# Side-chain swaps in a minibinder against a bacterial phage-related protein

The target is a phage-related protein from bacteria, or possibly one domain of it. Its binding site combines a helical face, bearing both hydrophobic and charged side chains, with a neighbouring strand and loops.

Target sequence: MGKYIVLYYRDYKGKSEVLNFILKANEPCQAKIFNQIDHLKEYGLSGHNPSLRKLSGTPLWEARILGKDNIRLFCATIDSKVVIFHVFFKKRQKTPSQEISIALIRYKDLVDR

Starting binder, 80 residues: MRRSRRGELLAEAREIVERLQAENPEPSIEGYDRILNEANDRARELRRELGLTRRDRARLLAGMLLIANRRFERAVAAAR

A model of the two together, with the target as the first chain:
């Protein structure tokens, strides 16, 4: 049993684009995503994990999932739970500002409820 | 003919979600988030107990999340 609860962001209608992405991904991608989620459930968000980094100036952390298709999760801790706000395929060398904005909008939506 | 490994894991996923949902019969965002988190914990336990590969554990968990999420979305739509 992991020490942390990990949640998938849902909008006000109860829909989770994060879950939809994961469930539509191919099985190798799913396995890698769930492996990262297992690590989040065991250890939470920590700067000591080389797959995680804090995005400066935001409450968000980025989790890197490397492989044939590079995947990123944007997460934050809210009320002692790790919430995954966004998941996407990473183009080489850049974290697109649009993807960060999506995660920040969802973060603000959840904390303002 | 034997049921495929994937088919066996999907059947198990359905069974587990049905048990978890029976314990939480009222649809709510919090209730379904609890079911999704418990599904992850159960998949981890089964991986250890049965020696599942990372891939088979992922198949089991993806099945559980798919079934639970579809049931939640349908319940929300019906409540409108």
């Amino acid at each position: 049993m992991g020490k942390y609860i990990v949640l998938y962001y849902r909008d006000y209608k109860g829909k989770s684009e994060v879950l939809n992405f994961i469930l539509k991904a191919n099985e190798p991608c799913q396995a890698k995503i769930f492996n990262q989620i297992d690590h989040l459930k065991e250890y939470g968000l920590s700067g000591h994990n080389p797959s995680l980094r804090k995005l400066s100036g935001t409450p968000l952390w980025e989790a890197r999932i490397l492989g044939k298709d590079n995947i990123r999760l944007f997460c934050a801790t809210i009320d002692s739970k790790v919430v995954i706000f966004h998941v996407f395929f990473k183009k080489r060398q850049k974290t697109p500002s649009q993807e960060i904005s999506i995660a920040l909008i969802r973060y603000k939506d959840l904390v303002d409820r | 003919m034997r049921r495929s490994r994937r088919g066996e894991l999907l059947a198990e996923a359905r069974e587990i979600v049905e048990r978890l949902q029976a314990e939480n019969p009222e649809p709510s965002i919090e209730g379904y988030d609890r079911i999704l988190n418990e599904a992850n914990d159960r998949a981890r336990e089964l991986r250890r107990e049965l020696g599942l590969t990372r891939r088979d554990r992922a198949r089991l968990l993806a099945g559980m999340l798919l079934i639970a999420n579809r049931r939640f979305e349908r319940a929300v739509a019906a409540a409108r």

The binder meets this site mainly through helices 2 and 3. All structures and binding outcomes here come from computation, and none from experiment. Each trial swaps binder residues in the incumbent, the best design so far.

## 1. N37E and N40E

According to the prediction, N37E with N40E makes the binder worse at holding the target, so the starting design stays. Both helix 2 glutamates form salt bridges with target K41, and E40 hydrogen-bonds to target Y8. However, N37 had packed against target I5 and hydrogen-bonded to K41 and the V6 backbone. The added charge pairs may not repay the loss of that fit against the strand.

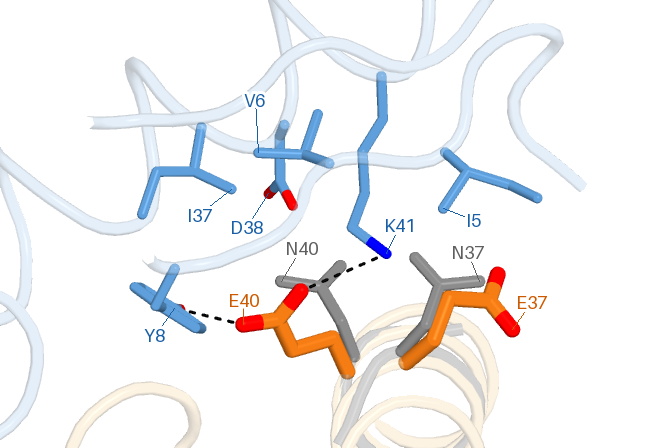
N37E and N40E near target I5, V6, Y8 and K41, with old side chains gray, new ones orange and target residues blue. Only one of the repeated predictions is pictured each time, with dashes for its possible hydrogen bonds; a bond that most other predictions lack is treated as absent in the text.

## 2. N69E and F72W

After N69E and F72W, modelled binding moves upward, and this variant becomes the incumbent. On helix 3, E69 turns a hydrogen bond with target R10 into a salt bridge while still touching target L19. W72 gives up the phenylalanine's packing on R10 but hydrogen-bonds to the target G14 backbone, as an indole NH can and a phenyl ring cannot. Either gain could offset the lost salt bridge between binder E73 and target K15.

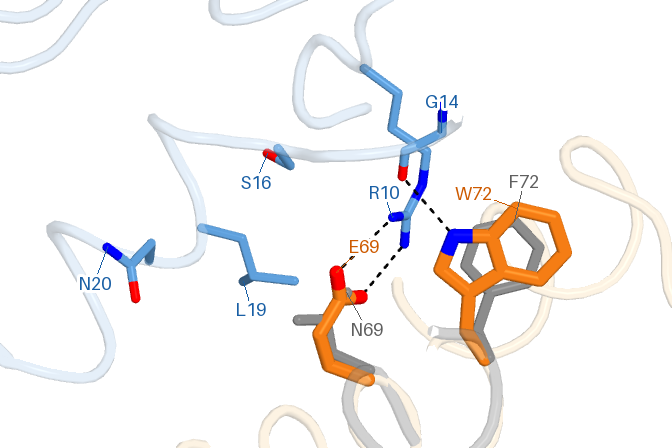
N69E and F72W near target R10, G14 and L19.

## 3. R54Y and R57Q

The R54Y, R57Q variant is expected to bind less tightly than the incumbent and is dropped. On helix 3, R54 only grazed the target, and Y54 makes no lasting contact. Neutral Q57 gives up the salt bridge to target D38, while binder R44 loses its bridge to target E42. Weaker pairing with this acidic patch may contribute, though neither swap is tested alone.

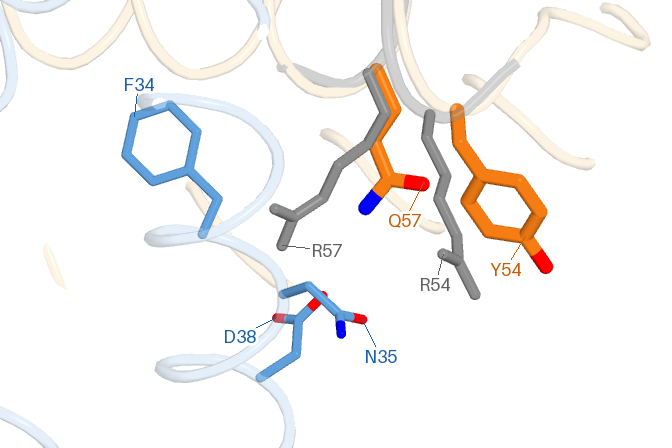
R54Y and R57Q near target F34, N35 and D38.

## 4. I16T and Y32S

I16T with Y32S seems to help predicted binding, and both are kept. Position 16, on helix 1, has no stable target contact before or after. On helix 2, S32 hydrogen-bonds to target R10, whereas Y32 had no consistent partner, and binder I29 now rests against target G14. The smaller side chain plausibly lets this helix settle against the loop.

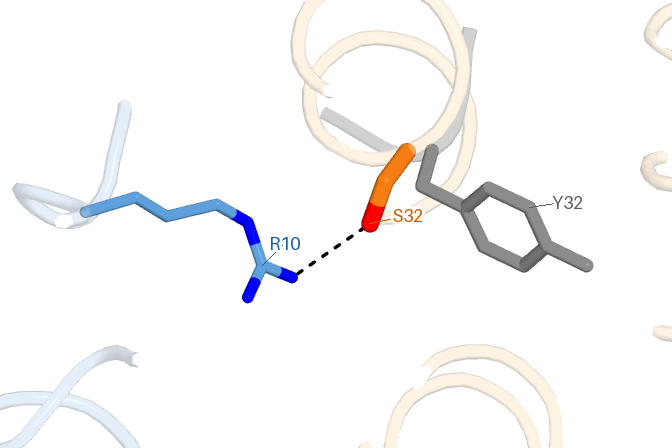
Y32S beside target R10.

## 5. R57E and E69I

With R57E and E69I, the variant is predicted roughly to match the incumbent, which stays. E57 puts a negative charge beside target D38, and I69 loses the salt bridge to target R10 while still packing on L19. New packing, of binder I29 on R10 and binder L36 on L19, may compensate. Neither salt bridge appears indispensable.

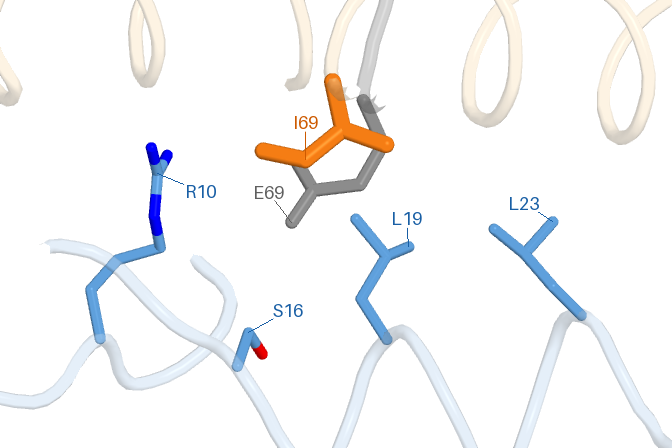
E69I near target R10, L19 and L23.

## 6. P27V, D33G and R59Y

For P27V, D33G and R59Y together, the computed outcome is positive for binding, and all three carry forward. Loop position 27 stays clear of the target. G33 on helix 2 surrenders a salt bridge to target R10 and most contact with L7, while Y59 on helix 3 loses the bridge to target E27. Meanwhile, binder I29 and W72 gain packing on R10, and target L19 exchanges binder L65 and E69 for L36. The gain may reflect this reseating, but no single swap can be credited.

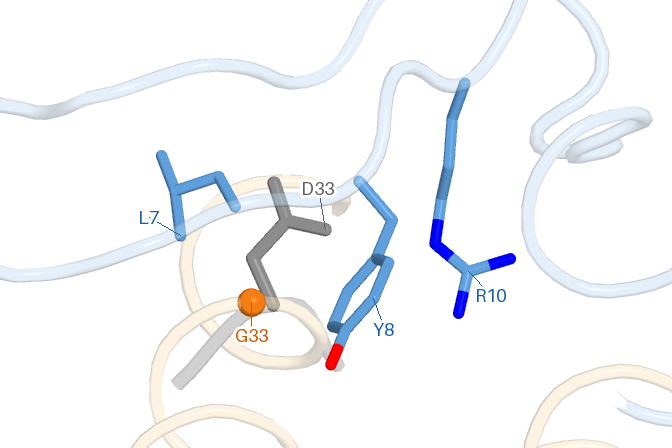
D33G near target L7, Y8 and R10.

## 7. I29E and N37D

I29E with N37D is predicted to make the binder far worse at holding the target, and both are rejected. No reliable complex emerges, so only the old contacts can inform. I29 packed on target R10 and G14, and N37 bonded to the target V6 backbone. Aspartate lacks the amide's hydrogen-bond donor, and glutamate replaces a hydrophobic contact with charge; either could be responsible.

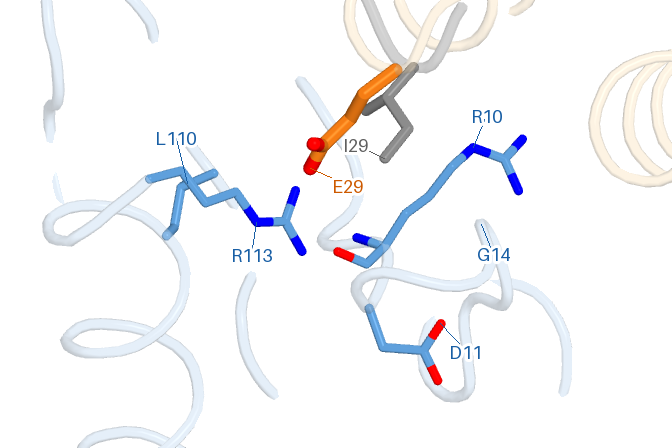
I29E, overlaid on the earlier design's pose, near target R10, D11 and G14.

## 8. G33Q and L66F

After G33Q and L66F, modelled binding moves neither up nor down appreciably, leaving the incumbent in place. Q33 packs against target L7 and R10 and hydrogen-bonds to the Y8 backbone, but binder N37 loses its bond to target V6. On helix 3, F66 covers target L23 as leucine did. The two backbone bonds may simply trade off.

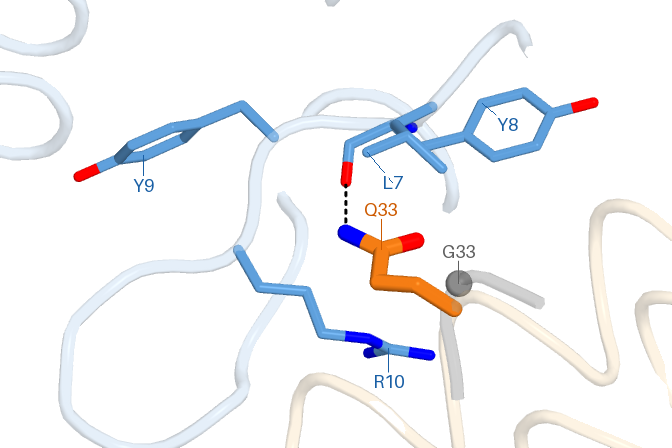
G33Q near target L7, Y8 and R10.

## 9. L36M, D41E and L66F

The L36M, D41E, L66F variant should, by prediction, bind far less tightly and is discarded. Its placement is uncertain. Previously, L36 packed on target Y8 and L19, D41 paired with target K41, and L66 touched target L23. Since L66F was tolerated in trial 8, suspicion falls on the helix 2 swaps, which preserve chemistry but lengthen the side chains.

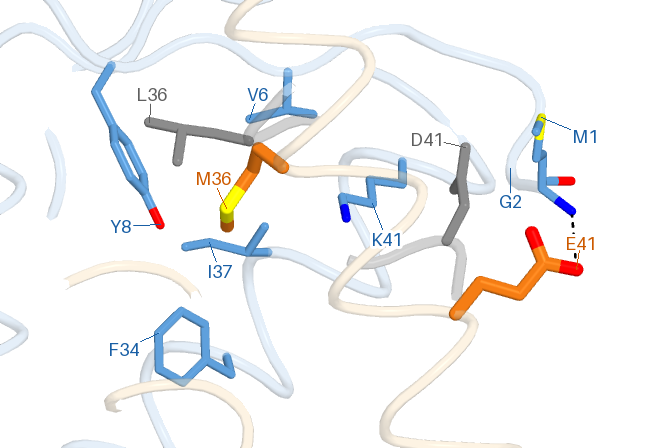
L36M and D41E near target V6, Y8, F34 and K41.

## 10. A58S and E69K

A58S with E69K seems to hurt predicted binding, and neither is kept. On helix 3, S58 retains alanine's contacts with target A31 and F34, though it brings a hydroxyl to a nonpolar patch. K69 packs on target L19 but cannot pair with R10, and binder W72 loses its R10 packing and G14 hydrogen bond. Because isoleucine was tolerated at 69, a positive charge near R10 is a likelier problem than the missing bridge alone.

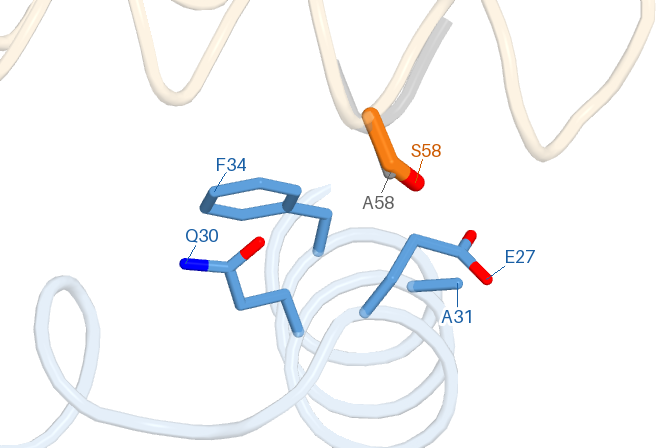
A58S near target A31 and F34.

## 11. N37I and R57W

Against N37I with R57W, the incumbent is predicted to be by far the better binder and stays. The variant finds no dependable binding position. Isoleucine cannot reproduce the hydrogen bonds from N37 to target V6 and K41, and tryptophan replaces the salt bridge to target D38 with bulk. Position 57 accepted glutamate earlier, which hints at N37I, although the large ring could also interfere.

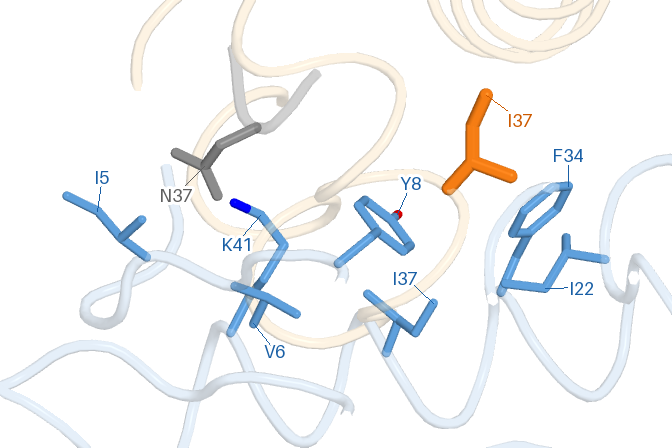
N37I, overlaid on the earlier design's pose, near target I5, V6 and K41.

## 12. N40D and R55S

For N40D and R55S, the computed outcome is strongly negative for binding, and the pair is dropped. N40 packed against target K41, and R55, on helix 3, packed and formed a salt bridge with target E27. Serine can supply neither the reach nor the charge of arginine. With no trustworthy complex to inspect, the blame cannot be divided.

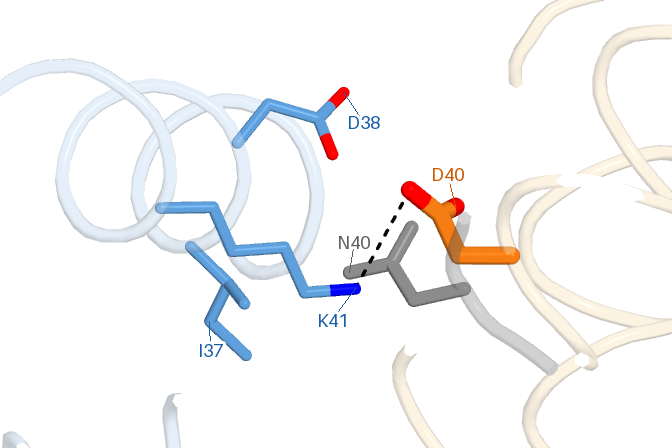
N40D near target I37, D38 and K41.

## 13. R6S, I29E and N37D

According to the prediction, R6S, I29E and N37D make the binder far worse at holding the target, and none is retained. R6S removes the helix 1 salt bridge to target E27. The other two swaps already left the complex unresolved in trial 7, so the same result here says little about R6.

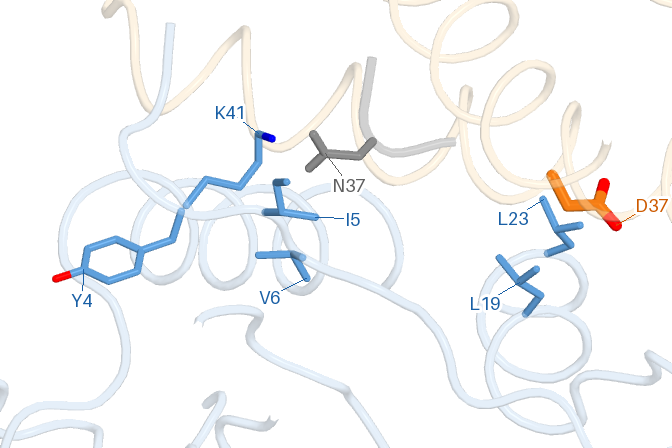
N37D, overlaid on the earlier design's pose, near target I5, V6 and K41.

## 14. S32D and R55V

After S32D and R55V, modelled binding moves sharply downward, and the incumbent stands. Aspartate might seem a natural partner for target R10, to which S32 hydrogen-bonds, but no convincing complex forms. As in trial 12, a short, neutral residue replaces R55 opposite target E27, suggesting a shared cause without proving one.

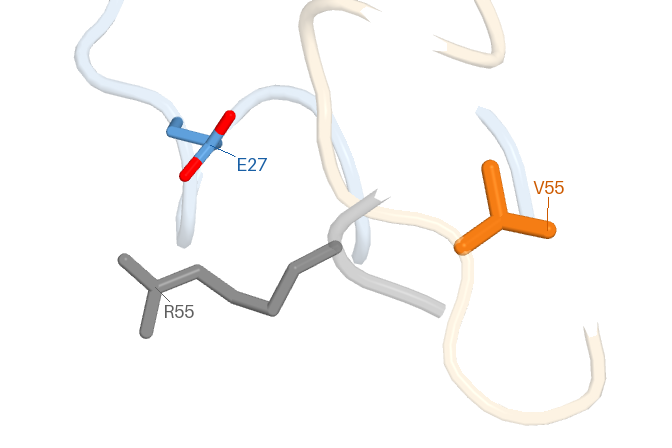
R55V, overlaid on the earlier design's pose, beside target E27.

## 15. R44G and R55K

The R44G, R55K variant is expected to bind about as well as the incumbent and is not adopted. On helix 2, glycine removes the salt bridges from R44 to target D38 and E42, but also an unfavourable approach to target K41, so the effects may cancel. K55 only brushes target E27. A long, positive side chain may therefore suffice there without a persistent bridge.

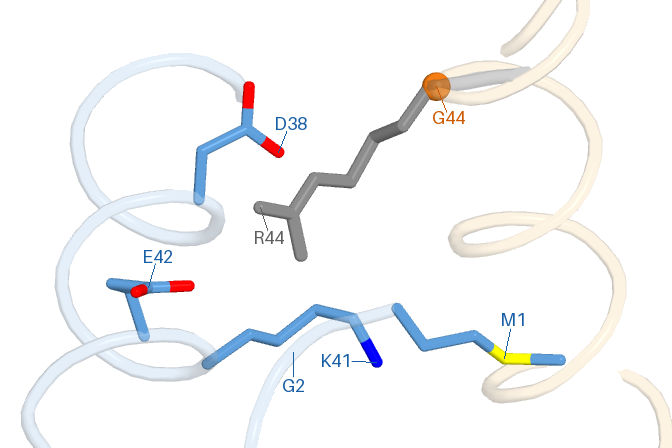
R44G near target D38, K41 and E42.

## 16. R55K and A58E

R55K with A58E seems to hurt predicted binding severely, and the pair is rejected. The binder cannot be placed with confidence. Lysine was tolerated at 55 in trial 15, making A58E the likely cause. Alanine fits against target A31 and F34, where a larger, charged group would be difficult to bury.

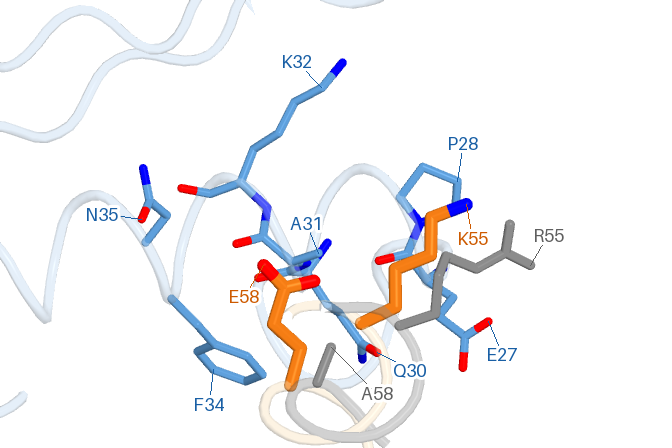
R55K and A58E, overlaid on the earlier design's pose, near target E27, A31 and F34.

## 17. S32Y and E69N

Against S32Y with E69N, the incumbent is predicted to remain the better binder and is kept. Both swaps restore starting residues. Y32 packs on target R10 instead of hydrogen-bonding to it, and N69 touches target L19 but loses the R10 salt bridge. Binder L36 also loses L19, and W72 its packing on R10 and G14, consistent with a looser fit around the loop.

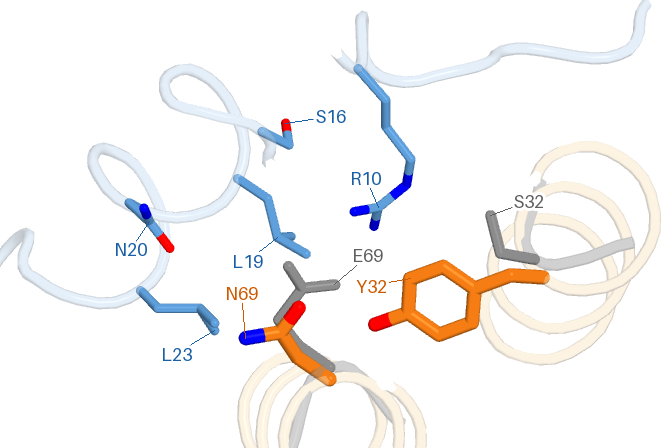
S32Y and E69N near target R10 and L19.

## The final design and what the target favors

The best design is that of trial 6, carrying I16T, P27V, Y32S, D33G, R59Y, N69E and F72W. It is predicted to bind far better than the start, with a confidently modelled interface.

Final binder: MRRSRRGELLAEARETVERLQAENPEVSIEGSGRILNEANDRARELRRELGLTRRDRAYLLAGMLLIAERRWERAVAAAR

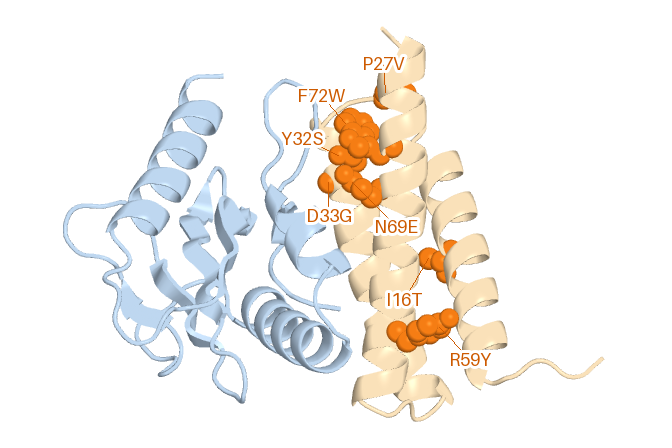
The final complex, with the target pale blue, the binder pale orange and side chains changed from the start as orange spheres.

The predictions favor a hydrophobic centre: binder A58, L61, A62 and L65 on target F34, L36 on target Y8 and L19, and leucine or phenylalanine at 66 on target L23. Position 58 appears to need a small, nonpolar residue. Beside the target strand they favor asparagine at 37, since every variant replacing it fares worse, although always alongside other swaps.

Around target R10 and G14, the favored binder residues are hydrophobic I29, small polar S32, acidic E69 and aromatic W72. Binder D41 pairs with target K41, and a long, basic residue at 55 suits target E27. The salt bridges from binder positions 33, 44, 57, 59 and 69 each appear expendable in some combination.

The predictions caution against charge at binder positions 29 and 58, lysine at 69, short neutral residues at 55, and lengthening 36 and 41 together. Close fit seems to matter more to this target than additional charge pairs.